Q: What is the target, and where does the nanobody sit on it?

Target: MRYLVMVSHGTLAPGLHSVLKMLGNDAPNILSTSLVDGMGADEYVENVKAMLAPVTADDEVVLLGDILGGSPLTNAMNTLAEKGLLAHTIAFGGMNLPMAMTAMMGLATMDLDSLRQMMLQEGKNGMSELVVPTDDADDEDDDI

Starting nanobody: EVQLVESGGGLVQAGGSLRLSCVASGITDGLKIMAWYRQPPGNERDWVATIGIGMALYADSVKGRFTVSRDNAKNTLYLQMNSLEPEDTATYYCWDIKRGIWGQGTLVTVSS

Structure prediction before any mutation:
Amino acid sequence: MRYLVMVSHGTLAPGLHSVLKMLGNDAPNILSTSLVDGMGADEYVENVKAMLAPVTADDEVVLLGDILGGSPLTNAMNTLAEKGLLAHTIAFGGMNLPMAMTAMMGLATMDLDSLRQMMLQEGKNGMSELVVPTDDADDEDDDI
Amino acid sequence: EVQLVESGGGLVQAGGSLRLSCVASGITDGLKIMAWYRQPPGNERDWVATIGIGMALYADSVKGRFTVSRDNAKNTLYLQMNSLEPEDTATYYCWDIKRGIWGQGTLVTVSS
Repeated sequence: MRYLVMVSHGTLAPGLHSVLKMLGNDAPNILSTSLVDGMGADEYVENVKAMLAPVTADDEVVLLGDILGGSPLTNAMNTLAEKGLLAHTIAFGGMNLPMAMTAMMGLATMDLDSLRQMMLQEGKNGMSELVVPTDDADDEDDDI
Repeated sequence: EVQLVESGGGLVQAGGSLRLSCVASGITDGLKIMAWYRQPPGNERDWVATIGIGMALYADSVKGRFTVSRDNAKNTLYLQMNSLEPEDTATYYCWDIKRGIWGQGTLVTVSS
């Protein structure tokens, strides 16, 4: 089975997960947890272990974190390594909704190499400035 | 009760085109993430395409030839199939991910 796992500081990962439930479904293979303000690293790691309890060494994991190199992502990767899943995991920092939605949409259907490429493409493409077309105000200022 | 009804299937010659429709009835919150699958004769259902919000994913076998789209005002999902090949012969199903429901299917036959 392939899992989508989202981890973050604060409620970012549960927040993204809530949108995936709204647009898709509450699938048991889509998981999230948080390092919340005031939580120690040991408690966070125990929460990650509990969340990953159904995941076995034959499974695959798509792991998203808020910040590449941040402790939520790093500790989740360490937990997956302890479960023997490192070779079956692709992991990302800088998660956003376009990336997470792409992962969910392709989770059951795409090979991991294709999914990796599409997730990065859609995550980056989803970061665009909304440009409001400037009207031709100089042309419309004929009364000046 | 939510129902999905596909239409637009038929017999077409290789190199031809068809447009399939999937009309959703009984939904009040609009289409979300939707997919097309196909079942070739004597085979399992294969994924064809998935459409989300502002994006679509395609199986390698149809990429560049098929386009998924939708009309949210009509709660209708479309599959435009171009450059059809005999290997595209299948019953095509739409699938609503959120509700976990399948349509009844529409048969596409591509003759050589």

A: It is subunit IIA of a PTS fructose transporter from Coriobacteriales. The site is mostly helical and rich in methionine, spanning target residues K21 to N25 and parts of P98 to E122. All structures and binding effects here come from computational prediction, not laboratory measurement. Numbering is sequential along each chain, with no antibody scheme, and "the template" means the best design so far.

Q: The binder's T50, in CDR2, rests against target M105. How does T50V compare with the template?

A: It probably underperforms. Valine still meets M105, so the contacts don't explain the loss.

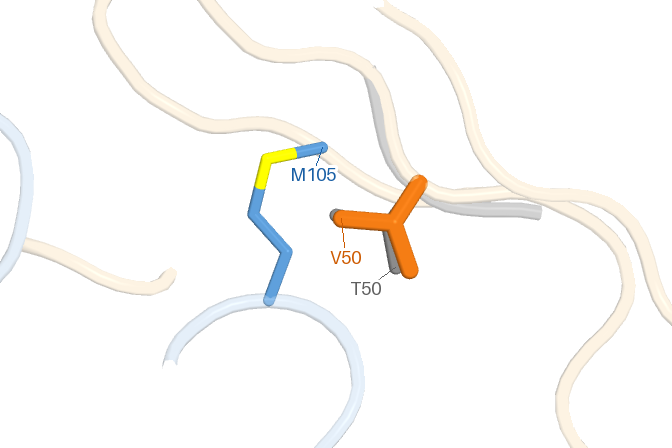
T50V beside target M105, with the old side chain gray, the new one orange and target residues blue. Here and below, any dashes link polar atoms that lie close in one sampled model; only those that persist from model to model count as bonds in the text.

Q: L57 in CDR2 lies against target M105, M110 and M118. True or false: L57F would outperform the template.

A: False, it is predicted to do far worse. No reliable pose emerges, perhaps because a rigid ring is hard to fit among these methionines.

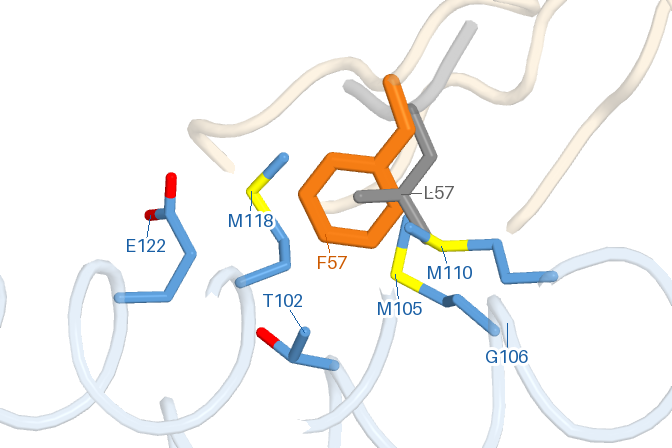
L57F among target M105, M110 and M118.

Q: I33 in CDR1 contacts target L23, M101 and M105, and its backbone hydrogen-bonds to that of L23. The backbone of I97 in CDR3 bonds to target N25. What does I33L/L57F/I97V do to binding strength?

A: Predicted strength falls sharply, and the binder's placement is again uncertain. L57F could account for that alone, so the other edits can't be judged.

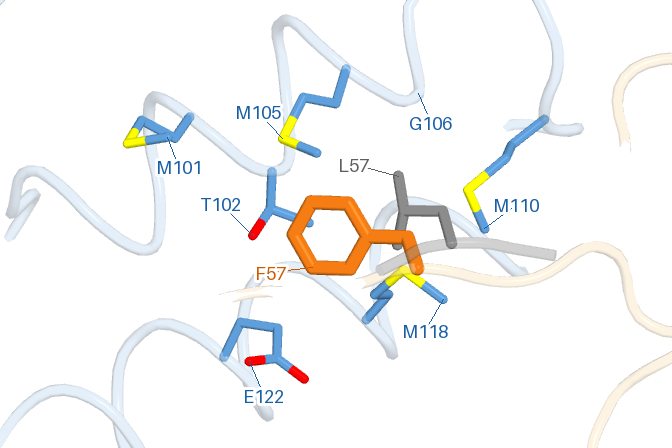
L57F, from I33L/L57F/I97V, near target M105, M110 and M118.

Q: Back at T50, beside target M105, is the T50I mutant worse at binding than the template?

A: Yes, it is modelled as worse. Isoleucine keeps the M105 contact, and binder I53 gains one with target M101. As with valine, a greasier side chain here seems insufficient by itself.

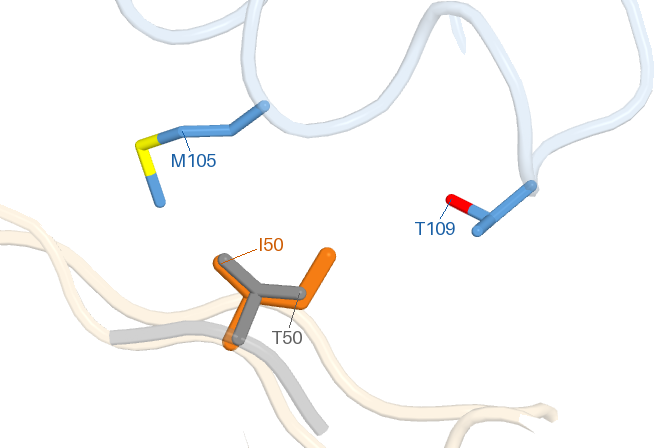
T50I with target M105 and T109.

Q: I53 in CDR2 touches target L23, while K98 in CDR3 hydrogen-bonds to the target's K21 backbone and leans on G24. Is this a worse binder after I53V/K98E?

A: Yes, it is expected to bind worse. V53 retains L23, but E98 loses the hydrogen bond and only grazes G24 and N25. Binder I33 trades its packing against target L23 and M101 for G24, and binder K32 gains a bond to the target's M22 backbone. Glutamate cannot donate a hydrogen bond as lysine does, which may matter, though neither edit is isolated.

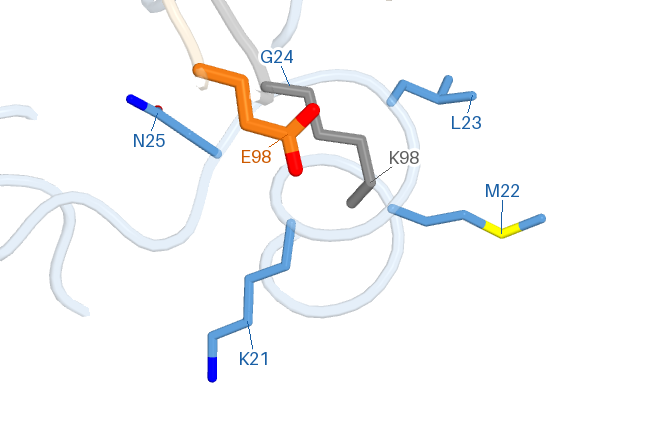
K98E beside target K21 through N25.

Q: How does K98T alone, replacing that same lysine, compare with the template?

A: It probably underperforms by a wide margin. Threonine keeps target G24 but loses the K21 bond, plausibly for lack of reach. Binder I33 also loses target M101, and binder M55 loses target E122.

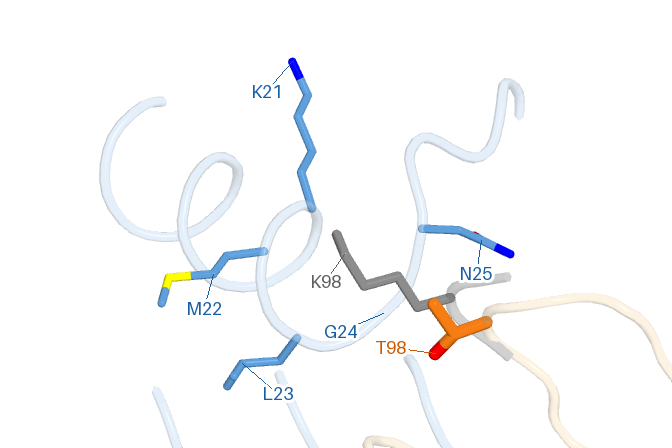
K98T beside target K21 through N25.

Q: A56 in CDR2 has no consistent target contact. True or false: changing it along with the lysine, as A56V/K98F, would beat the template.

A: False, the prediction is far worse, with no dependable pose. Phenylalanine cannot supply lysine's hydrogen bond, though A56V may contribute too.

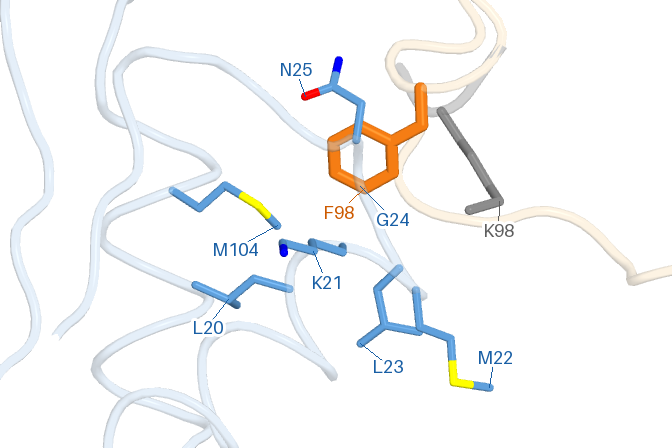
K98F laid onto the template's pose, near target K21, G24 and N25.

Q: I33 sits against target L23, M101 and M105. What is the impact of I33F/A56V?

A: Computed binding strength drops steeply. The ring keeps those neighbours and adds target M104, but the backbone bond to L23 disappears, as does binder K32's contact with L23. V56 stays uninvolved. The ring may crowd this spot, although A56V is never tested alone.

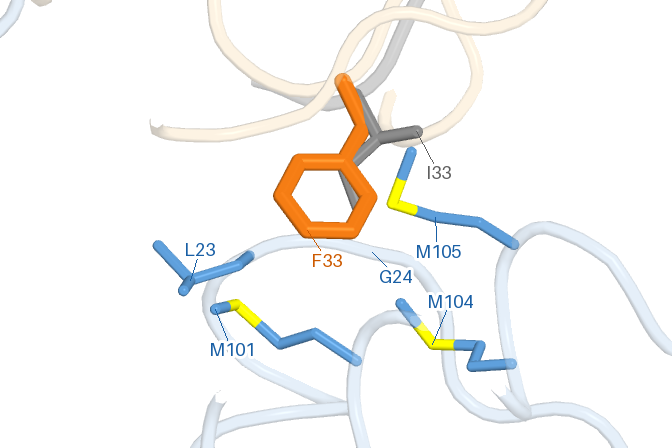
I33F among target L23, M101, M104 and M105.

Q: T50 touches target M105, A56 has no steady partner, and I97 bonds through its backbone to target N25. Is T50V/A56S/I97E worse than the template?

A: No, it is predicted to be better, and it becomes the template. V50 reaches target T109 as well as M105, S56 brushes M105, and E97 hydrogen-bonds to N25. Binder K32 leaves L23 and bonds to the target backbone at M22 and G24, while I33 stops packing against L23 and M101. Since T50V alone is unfavorable, the gain presumably needs at least one of its companions.

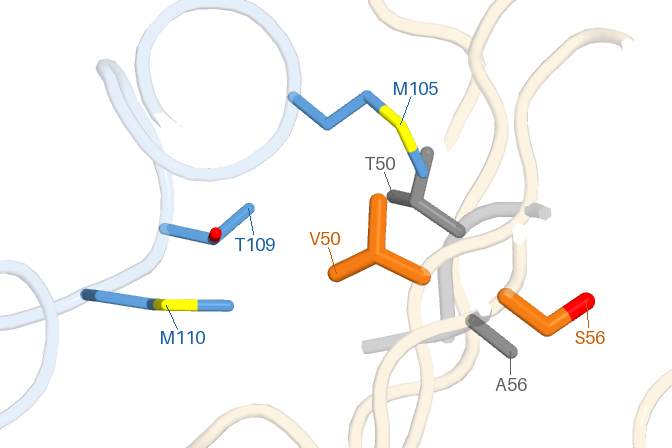
T50V/A56S with target M105, T109 and M110.

Q: V50T/G54E/S56A undoes the edits beside target M105 and changes G54, a CDR2 residue with no stable contact. Does it bind worse than the new template?

A: Yes, modelled binding is worse. T50 loses target T109, A56 still skims M105, and E54 finds no partner. Binder L57 loses target M110 and E122, and binder W95 loses target A108. This suggests that V50, S56 or both help seat the binder.

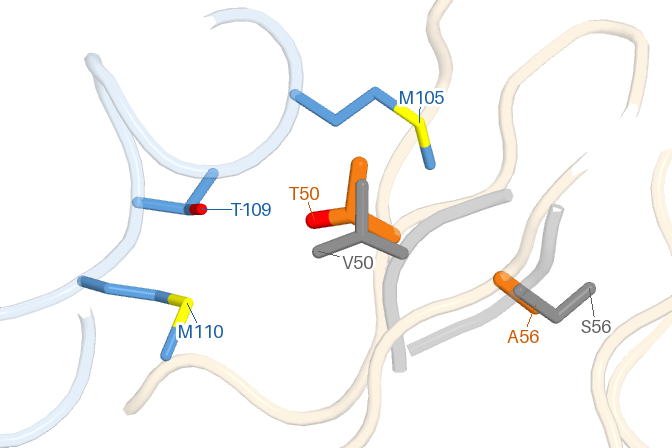
V50T/S56A with target M105, T109 and M110.

Q: I33 now contacts target M104 and M105, I51 in CDR2 grazes M105, and L57 meets target T102, M105, M110, M118 and E122. How does I33P/I51Q/L57F compare?

A: It probably underperforms the template. The binder shifts: P33 meets L23 and M105, Q51 has no lasting contact, and F57 loses M105. New contacts appear, including a hydrogen bond from binder Y37 to target T109, but K32's bonds to the target backbone vanish. That loss may outweigh the gains, though no single edit can be blamed.

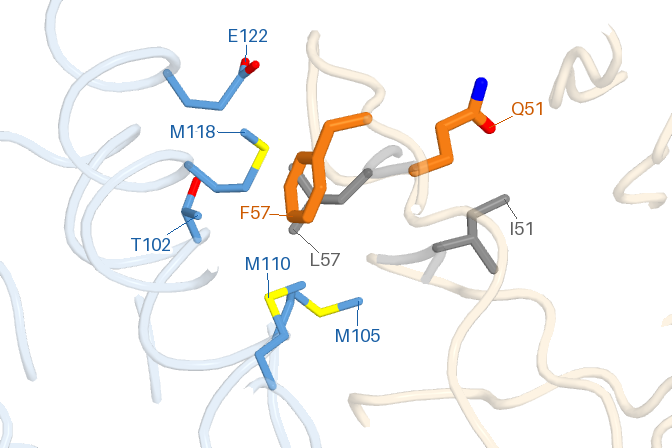
I51Q/L57F near target T102, M105, M110, M118 and E122.

Q: K32 in CDR1 bonds to the target backbone at M22 and G24. True or false: K32R would outperform the template.

A: False, it is expected to underperform. Arginine keeps its hold on G24 but loses M22. Lysine's compact tip may fit these backbone oxygens better.

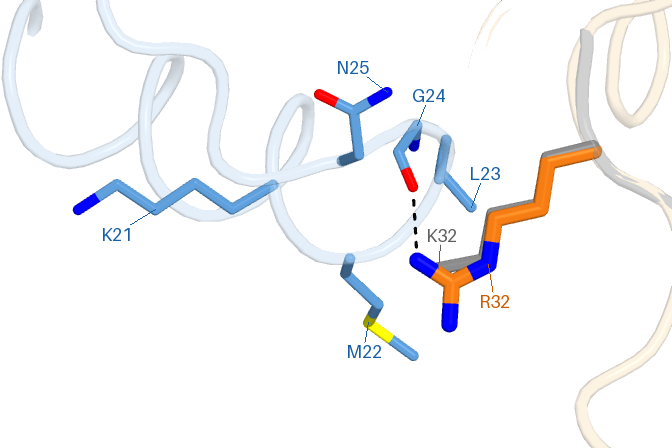
K32R beside target M22, L23 and G24.

Q: Neither G54 nor CDR3's G100 steadily touches the target. What does G54E/G100D do to binding strength?

A: Predicted strength increases, and this mutant becomes the template. Neither new residue makes a steady contact, so the contacts leave the gain unexplained.

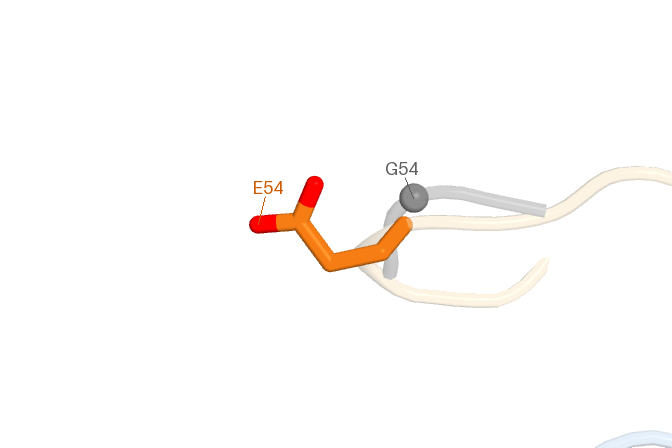
G54E, with no target residue close enough to draw.

Q: I51 only brushes target M105. Is I51W worse than the template?

A: No, it is computed to be better and is carried forward. Tryptophan also just skims M105, but the backbone of binder G30 now bonds to target N25, and E54 settles against target L23. The benefit may be indirect, through the positioning of nearby loops.

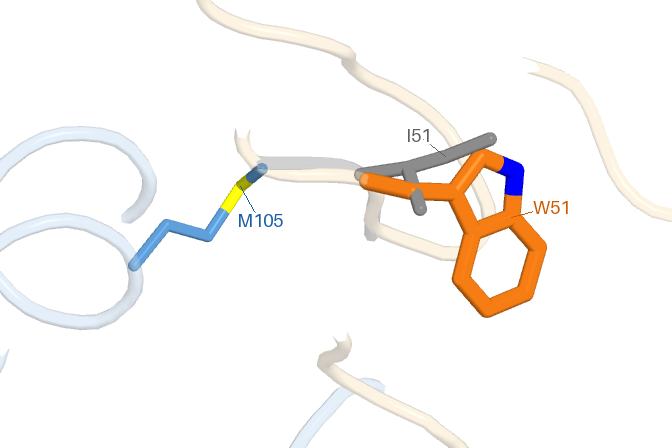
I51W near target M105.

Q: V50 contacts target M105 and T109, M55 in CDR2 contacts target M101, M105 and E122, and E97 bonds to target N25. Is this a worse binder after V50T/M55K/E97K?

A: Yes, it is predicted to bind far worse. K55 forms a salt bridge with E122 but loses M101, T50 loses T109, and K97 still bonds to N25. The recent G30 and E54 contacts go, as does L57's with target M110. The salt bridge apparently cannot offset these losses, though the edits aren't separated.

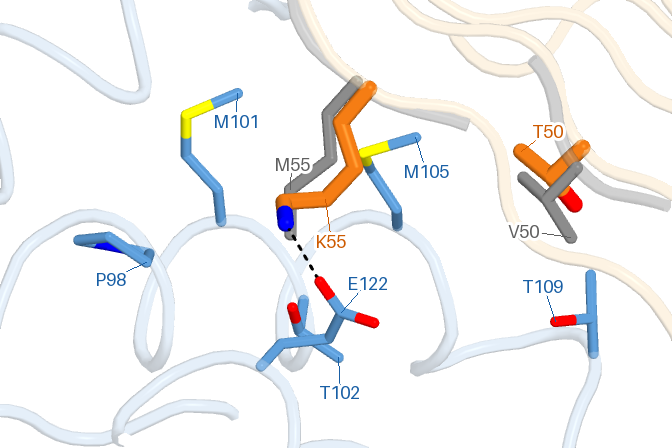
V50T/M55K near target M101, M105, T109 and E122.

Q: Which design is best overall?

A: The one carrying T50V/I51W/G54E/A56S/I97E/G100D. It is predicted to bind far better than the start, with a confidently modelled interface.

Its sequence: EVQLVESGGGLVQAGGSLRLSCVASGITDGLKIMAWYRQPPGNERDWVAVWGIEMSLYADSVKGRFTVSRDNAKNTLYLQMNSLEPEDTATYYCWDEKRDIWGQGTLVTVSS

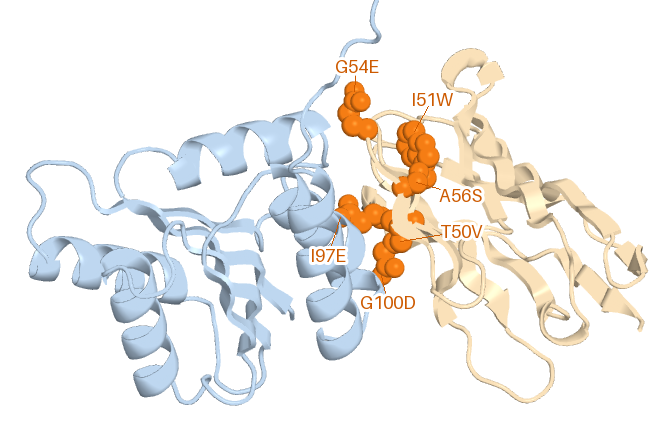
The final complex, with the target pale blue, the binder pale orange and side chains that differ from the start as orange spheres.

Q: What does this target want from a binder?

A: The predictions favor a nonpolar face over the methionine-rich helices. Binder I33, V50, M55 and L57 surround target M105 with nonaromatic side chains, although valine at 50 appears useful only in combination. Binder Y37, W47 and W95 cover target A108 to M110, while I53 and E54 meet target L23.

Along target M22 to N25, they favor hydrogen bonds, supplied by K32, E97 and the G30 backbone. Lysine is also preferred at 98, where it ends up against N25. Tryptophan at 51 and the acidic pair at 54 and 100 help despite little direct contact.

They disfavor phenylalanine at 57, arginine at 32, isoleucine at 50 and threonine at 98. Replacing I33 or M55 also looks risky, though that evidence comes only from combined edits.